# Designing a minibinder against a Bacillales DUF952 protein

The target is a DUF952 domain-containing protein from Bacillales, or possibly one domain of it.

Target sequence: MQDSIIYCMVPKTYWEKWMDKDHYLPRDYEQEGFIHATKGDELLEKVANRVYAQFDEELYVLVVDETKTTSEVKYEAAKDGLLYPHIYGPLNQEAIVDIKQMNRIDGQWRLGTSIR

Starting binder sequence: MKKKKIKEGKEALEELEKYSKRLDELNKLRYEEGNEEVAEELEETEDEAIDVIVKFLDGEEALGLYLSAKSDKELTDRAIEYIKKFLNEAENN

Backbone model:
Amino acid sequence: MQDSIIYCMVPKTYWEKWMDKDHYLPRDYEQEGFIHATKGDELLEKVANRVYAQFDEELYVLVVDETKTTSEVKYEAAKDGLLYPHIYGPLNQEAIVDIKQMNRIDGQWRLGTSIR
Amino acid sequence: MKKKKIKEGKEALEELEKYSKRLDELNKLRYEEGNEEVAEELEETEDEAIDVIVKFLDGEEALGLYLSAKSDKELTDRAIEYIKKFLNEAENN
């Protein structure tokens, strides 16, 4: 059931620029050529706590069903030796099946509940 | 505003260039020469470089580098190139 779900972290203020469009592209898409995603709640929280450790605004998580994406999803290795999903193209809105909020609890990011 | 970001960028660049050089030395000792005694320093140096990177680059900018780099050395070197480009553009108006 959860094996098709991948996550894209995005600041709330940036997501608000895209939420009414038919697709989503992250700020770094033109530079990178794909959308970065993470699979699994524990890895998502690890990455958030490393990369967004000092981020003091609201952080959202696009809950993506990779079986509904129109763009290709490839799993590619990163420096930690783990495979991360990369979406090669725009992320169609229909593939975003939920949006969750990340919460700060005792100084740590934790995956929260749906905002929809 | 721009002056503060330029100063922070120059400081980050100086630190990351030192870490990049030290990472080359530590990686050679650890993996080419088999010196297990440097493993803790190698990990600490990698973490310190990442801390500088995520402090200077906003989370979104750092996320792409973090998730795409194939080593902490590559991450550090790509961050150095990003900061050099930023400083060149900021100083040339």
């Amino acid at each position: 059931m959860q094996d098709s779900i991948i996550y894209c972290m995005v600041p709330k203020t940036y997501w608000e620029k895209w939420m009414d469009k038919d697709h989503y592209l992250p700020r770094d898409y033109e530079q990178e050529g794909f959308i970065h995603a993470t699979k699994g709640d524990e890895l998502l929280e690890k990455v958030a706590n490393r990369v967004y450790a000092q981020f003091d605004e609201e952080l959202y998580v696009l809950v993506v069903d990779e079986t509904k994406t129109t763009s290709e999803v490839k799993y590619e290795a990163a420096k930690d030796g783990l495979l991360y999903p990369h979406i090669y193209g725009p992320l169609n809105q229909e593939a975003i099946v939920d949006i969750k909020q990340m919460n700060r609890i005792d100084g740590q990011w934790r995956l929260g509940t749906s905002i929809r | 505003m721009k002056k503060k970001k330029i100063k922070e960028g120059k400081e980050a660049l100086e630190e990351l260039e030192k870490y990049s050089k030290r990472l080359d030395e530590l990686n050679k000792l650890r993996y080419e020469e088999g010196n297990e005694e440097v493993a803790e320093e190698l990990e600490e140096t990698e973490d310190e470089a990442i801390d500088v990177i995520v402090k200077f680059l906003d989370g979104e900018e750092a996320l792409g580098l973090y998730l795409s780099a194939k080593s902490d050395k590559e991450l550090t070197d790509r961050a150095i190139e990003y900061i050099k480009k930023f400083l060149n553009e900021a100083e040339n108006n």

All structures and effects on binding described here come from computation, and none has been measured.

## 1. Binder positions 60 and 68

With arginine in place of Glu60 and proline in place of Ser68, predicted affinity falls sharply, and the starting binder remains the template. The complex cannot be modelled reliably. In the template, Glu60 rests against the target's Pro11 and forms a salt bridge with its Arg27, so arginine probably brings repulsion. Ser68 hardly reaches the target, but proline could distort helix 3, which carries much of the interface.

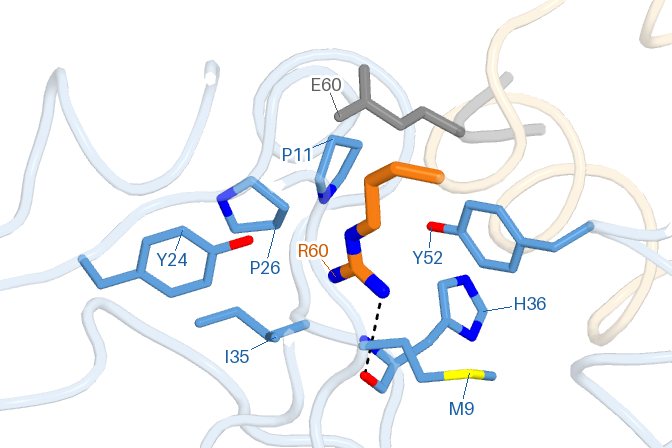
Arginine in place of Glu60 near Pro11, His36 and Tyr52, with the old side chain gray, the new one orange and target residues blue. The close-ups each come from a single predicted structure, whose polar contacts are dashed; the text goes by what most predictions agree on, which may be fewer bonds.

## 2. Binder positions 60 and 72

Aspartate in place of Glu60, with asparagine in place of Asp72, is predicted to improve binding, and this design becomes the template. The shorter acid keeps the salt bridge to the target's Arg27, while its backbone gains a hydrogen bond to Tyr52. Asn72 still lies against the target's Lys79 but gives up the salt bridge. The binder's Gly64 and Tyr66 gain backbone hydrogen bonds as Ala69 loses one, suggesting that helix 3 settles a little differently.

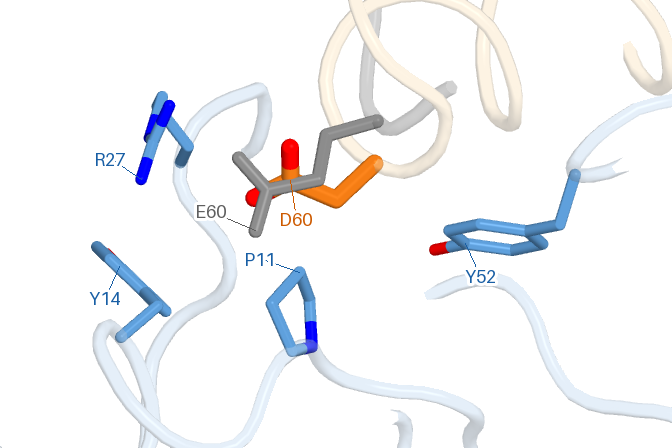
Aspartate in place of Glu60, with target residues Pro11, Tyr14, Arg27 and Tyr52.

## 3. Binder positions 61 and 68

Aspartate in place of Glu61 and asparagine in place of Ser68 are together predicted to weaken binding greatly. Position 61 only grazes the target's Arg27 either way. Asn68 keeps serine's hydrogen bond to the target's Glu32, adds one to His36 and packs against Phe34, although the binder's Gly64 loses its bond to Asp28. These contacts do not readily explain so large a loss.

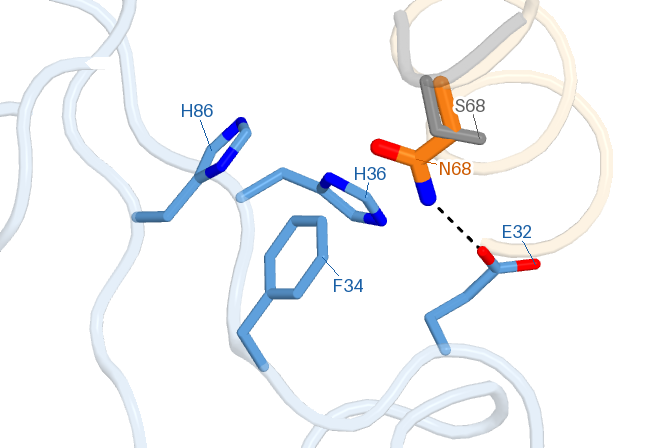
Asparagine in place of Ser68, with target residues Glu32, Phe34, His36 and His86.

## 4. Binder positions 66 and 72

Predicted affinity decreases steeply with phenylalanine in place of Tyr66 and serine in place of Asn72. The ring still lies on the target's Arg50 and Val51, but both its packing and its backbone hydrogen bond with Lys79 disappear, and Ser72 scarcely reaches that lysine. The binder's Ala69 and Leu75 pick up contacts with Lys79, apparently without compensating.

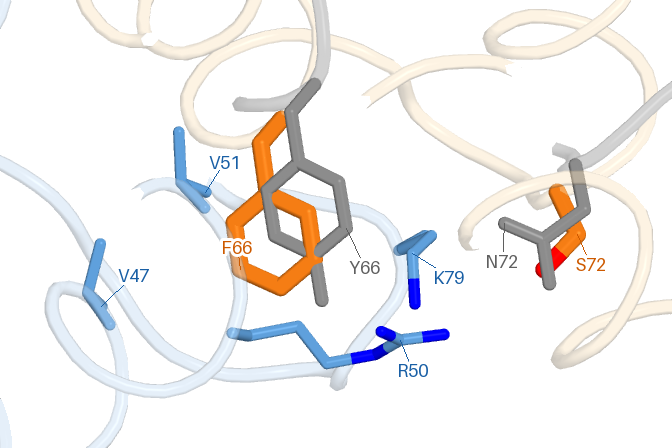
Phenylalanine in place of Tyr66 and serine in place of Asn72, with target residues Val47, Arg50, Val51 and Lys79.

## 5. Binder positions 66 and 70

Phenylalanine in place of Tyr66, now with arginine in place of Lys70, is predicted to impair binding severely. This time the ring keeps the target's Val51 and Lys79 but leaves Arg50, which also loses its salt bridge to the binder's Asp47. Position 70 makes little contact before or after. Phenylalanine is common to this design and the previous one, so tyrosine may sit better here, though neither design isolates it.

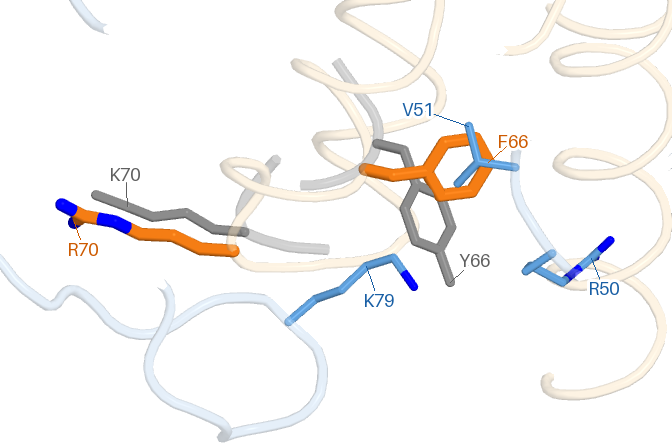
Phenylalanine in place of Tyr66 and arginine in place of Lys70, with target residues Arg50, Val51 and Lys79.

## 6. Binder positions 63 and 65

A design with aspartate in place of Leu63 and phenylalanine in place of Leu65 is predicted to diminish binding drastically. No trustworthy bound structure emerges. In the template, Leu63 packs against the target's Val51, while Leu65 only brushes Gln31 and Glu32. A short charged side chain may be costly beside the valine, or the new ring may disturb the binder's own packing.

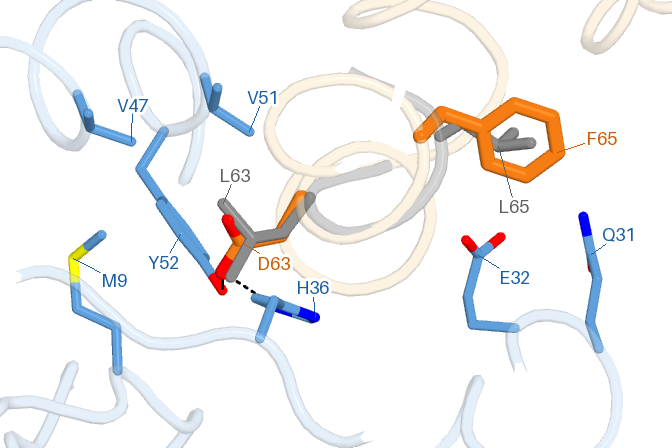
Aspartate in place of Leu63 and phenylalanine in place of Leu65, with target residues including Glu32, His36 and Val51.

## 7. Binder positions 50 and 63

Glycine in place of Ile50, with glutamate in place of Leu63, is predicted to strengthen binding, and both mutations enter the template. Where leucine packed only on the target's Val51, glutamate also reaches Met9, Val47 and His36, and hydrogen-bonds to the histidine. Its methylenes and polar tip plausibly suit this partly nonpolar, partly polar site. Meanwhile, the binder's Gly50 and Asp47 largely let go of the target's Arg50, so those helix 2 contacts look dispensable.

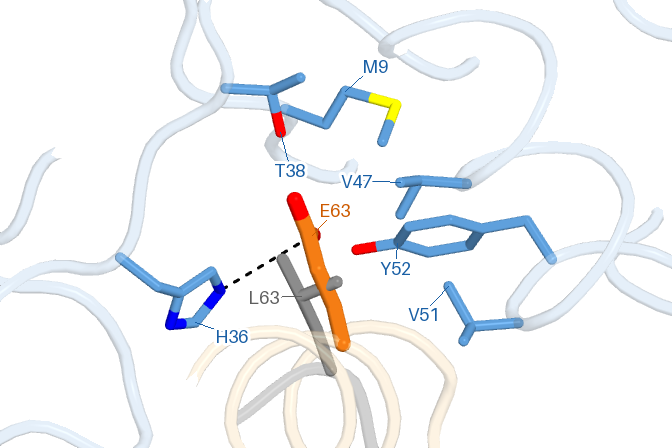
Glutamate in place of Leu63, with target residues including Met9, His36, Val47 and Val51.

## 8. Binder positions 70 and 82

Leucine in place of Lys70 and aspartate in place of Tyr82 bring a large decrease in predicted affinity. The binder's placement becomes uncertain. Lys70 had donated a hydrogen bond to the backbone of the target's Ala77, which leucine's side chain cannot do. Tyr82 had packed on the target's Gln31 and Glu32 and hydrogen-bonded to the latter, which an aspartate might instead repel.

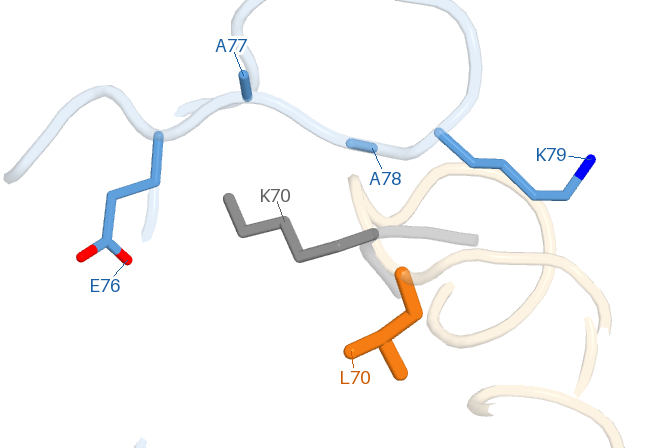
Leucine in place of Lys70, laid onto the template's pose, with target residues Glu76 through Lys79.

## 9. Binder positions 59 and 67

Proline in place of Gly59, with threonine in place of Leu67, is predicted to boost binding, making this the new template. Glycine hardly touched the target, whereas the proline ring packs against its Tyr52 and Phe55, and proline is generally comfortable at the start of a helix. Thr67 gives up leucine's packing on the target's His36 and Ala37 but keeps Val47, Tyr84 and the backbone hydrogen bond to His86. The smaller residue may make room, since the backbone of the binder's Asp60 now bonds to His36.

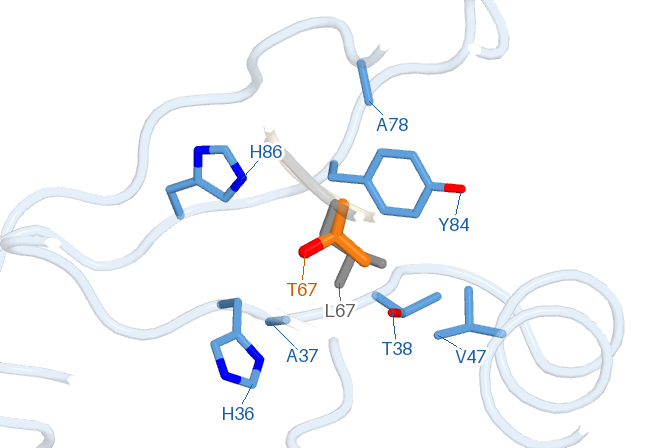
Threonine in place of Leu67, with target residues including His36, Val47, Tyr84 and His86.

## 10. Binder positions 63 and 68

With leucine in place of Glu63 and tryptophan in place of Ser68, predicted affinity decreases. Leucine still packs on the target's His36 and Val51 but loses Met9, Val47 and the hydrogen bond to the histidine. Trp68 keeps serine's contact with the target's Phe34 and bonds to Glu32. However, the binder's Asp60 now lies near the like charge of the target's Asp28, and Glu61 loses its salt bridge to Arg27, so the cost may be spread along the helix.

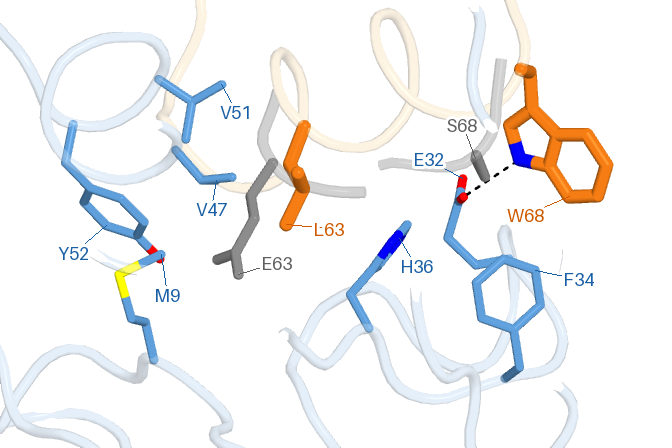
Leucine in place of Glu63 and tryptophan in place of Ser68, with target residues including Glu32, Phe34, His36 and Val51.

## 11. Binder positions 65 and 82

Alanine in place of Leu65 and phenylalanine in place of Tyr82 are predicted to impair binding substantially. Phe82 still rests on the target's Gln31 but lacks the hydroxyl that bonded to Glu32. Leu65 had barely met the target, so any cost of shortening it probably arises within the binder. The backbone bond from Asp60 to the target's His36 also disappears.

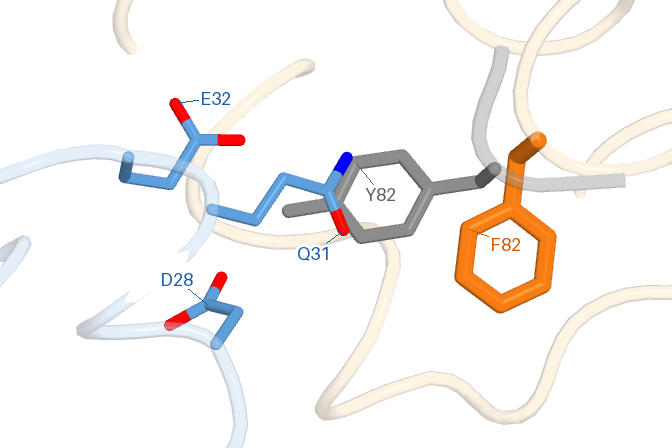
Phenylalanine in place of Tyr82, with target residues Asp28, Gln31 and Glu32.

## 12. Binder positions 54 and 69

Glutamine in place of Val54, with glycine in place of Ala69, is predicted to weaken binding dramatically. The model no longer settles on a convincing complex. Val54 only skimmed the target's Arg50, and Ala69 made a backbone-to-backbone hydrogen bond with Lys79, which glycine could also form. The contacts offer no clear cause, though glycine may loosen the loop after helix 3.

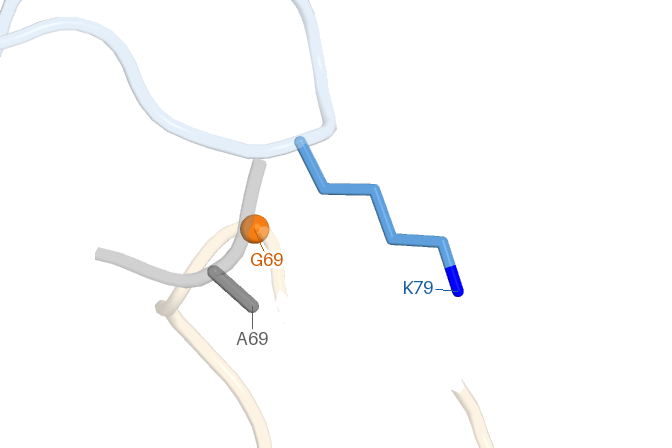
Glycine in place of Ala69, with target residue Lys79.

## 13. Binder positions 59 and 63

Alanine in place of Pro59 and serine in place of Glu63 leave predicted affinity about the same, and the template stays. Alanine keeps the target's Tyr52 but loses Phe55. Serine sheds the packing on the target's Met9, Val47 and Val51, yet still hydrogen-bonds to His36. That bond may therefore matter more than the size or charge of residue 63.

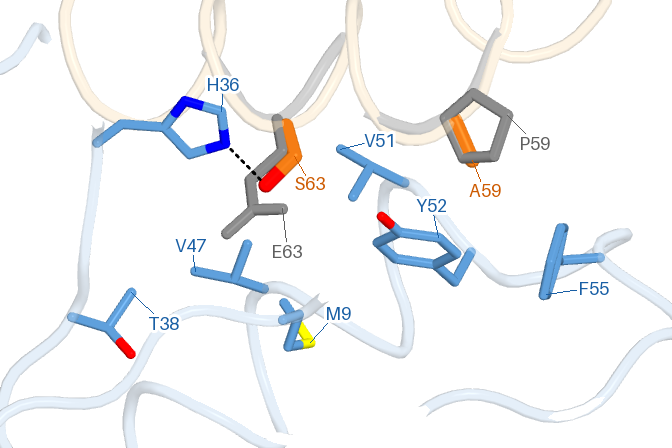
Alanine in place of Pro59 and serine in place of Glu63, with target residues including His36, Tyr52 and Phe55.

## 14. Binder positions 65 and 67

Valine in place of Leu65, with arginine in place of Thr67, is predicted to diminish binding greatly. Position 65 remains at the fringe. Arginine keeps threonine's contacts and adds hydrogen bonds to the target's Thr38 and the backbone of His36 and Ala37, but the binder's Asp60 and Glu63 lose their bonds to His36. The bulky cation may crowd this site, and valine, a poorer helix former, may add to the cost.

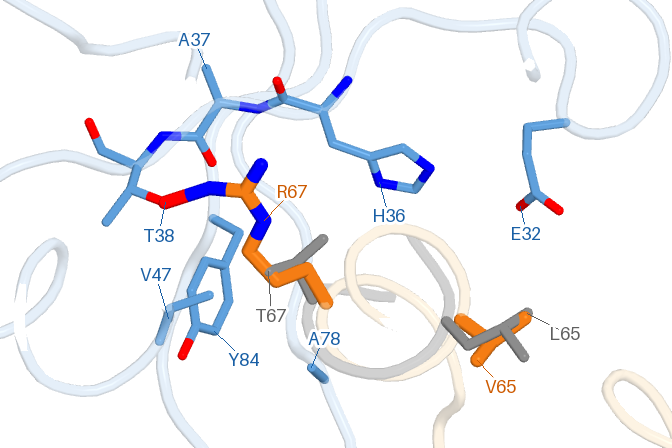
Valine in place of Leu65 and arginine in place of Thr67, with target residues including His36, Ala37, Thr38 and Tyr84.

## 15. Binder positions 63 and 65

Predicted affinity drops heavily with lysine in place of both Glu63 and Leu65. No dependable binding mode is found. Lysine cannot accept a hydrogen bond from the target's His36 as glutamate can, and it would put a positive charge among nonpolar residues. Leu65 is also replaced once more, so the cause remains ambiguous.

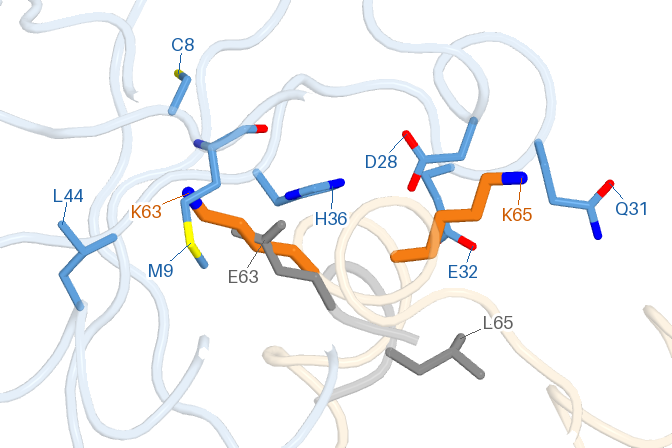
Lysine in place of Glu63 and Leu65, laid onto the template's pose, with target residues including Met9, Glu32 and His36.

## 16. Binder positions 1 and 58

Asparagine in place of Met1 and glutamine in place of Asp58 are predicted to leave binding essentially unchanged, so neither is carried forward. Met1 had packed on the target's Pro11 and bonded through its backbone to Glu57, while Asp58 had a salt bridge to Arg27. Neither replacement makes a lasting contact, and the binder's Glu61 also releases Arg27. These interactions seem expendable, perhaps because Asp60 still pairs with the arginine.

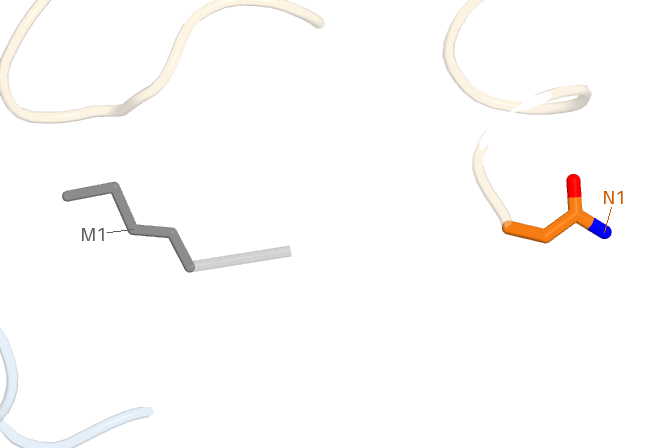
Asparagine in place of Met1, with the old binder laid onto the new pose and no target residue near enough to draw.

## 17. Binder positions 1 and 72

Phenylalanine in place of Met1, with tyrosine in place of Asn72, makes little difference to predicted affinity, and the template is retained. Phe1 keeps methionine's contacts and adds packing on the target's Arg27. Tyr72, like asparagine, lies against the target's Lys79 and hydrogen-bonds to it. Both positions appear to have room for a ring without benefiting from one.

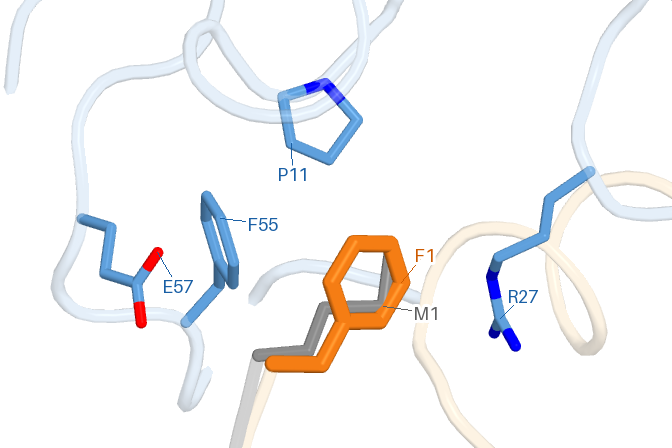
Phenylalanine in place of Met1, with target residues Pro11, Arg27, Phe55 and Glu57.

## What the predictions favor

The best binder is design 9, which carries Gly50, Pro59, Asp60, Glu63, Thr67 and Asn72. Its interface is modelled with confidence, and it is predicted to bind far more strongly than the starting binder.

Final binder sequence: MKKKKIKEGKEALEELEKYSKRLDELNKLRYEEGNEEVAEELEETEDEAGDVIVKFLDPDEAEGLYTSAKSNKELTDRAIEYIKKFLNEAENN

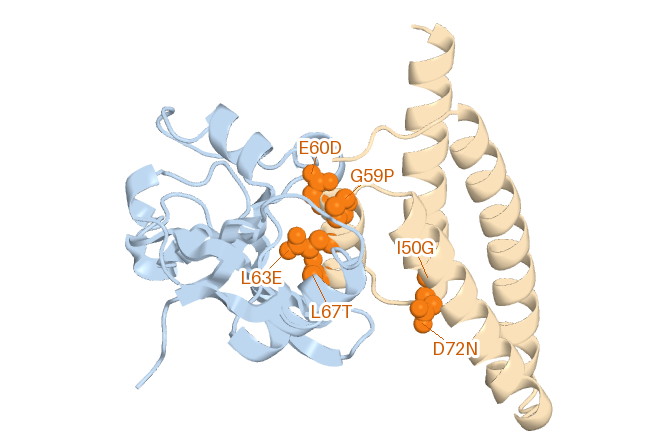
The final complex, with the target pale blue, the binder pale orange and side chains that differ from the start as orange spheres.

Because mutations came in pairs, each preference is an inference. The predictions favor an interface carried by helix 3 of the binder, with an acid at 60 facing the target's Arg27, glutamate or serine at 63 bonding to His36, and a compact threonine at 67 against Val47 and Tyr84. Proline or alanine at 59 suits the target's Tyr52, and tyrosine at 66 spans its Arg50, Val51 and Lys79.

Beyond that helix, the predictions favor keeping the binder's Ala69 and Lys70 against the target's backbone, asparagine or tyrosine at 72 beside Lys79, and Tyr82 with its hydroxyl on Glu32. The binder's Arg78 pairs with that same glutamate but was never varied. Positions 1 and 58 appear tolerant.

The predictions argue against positive charge at binder positions 60, 63 and 67, aspartate at 63, and removing the hydroxyl from Tyr66 or Tyr82. They also favor leaving Leu65 and Ser68 alone: despite their modest contact with the target, every design that replaces either is predicted to bind more weakly.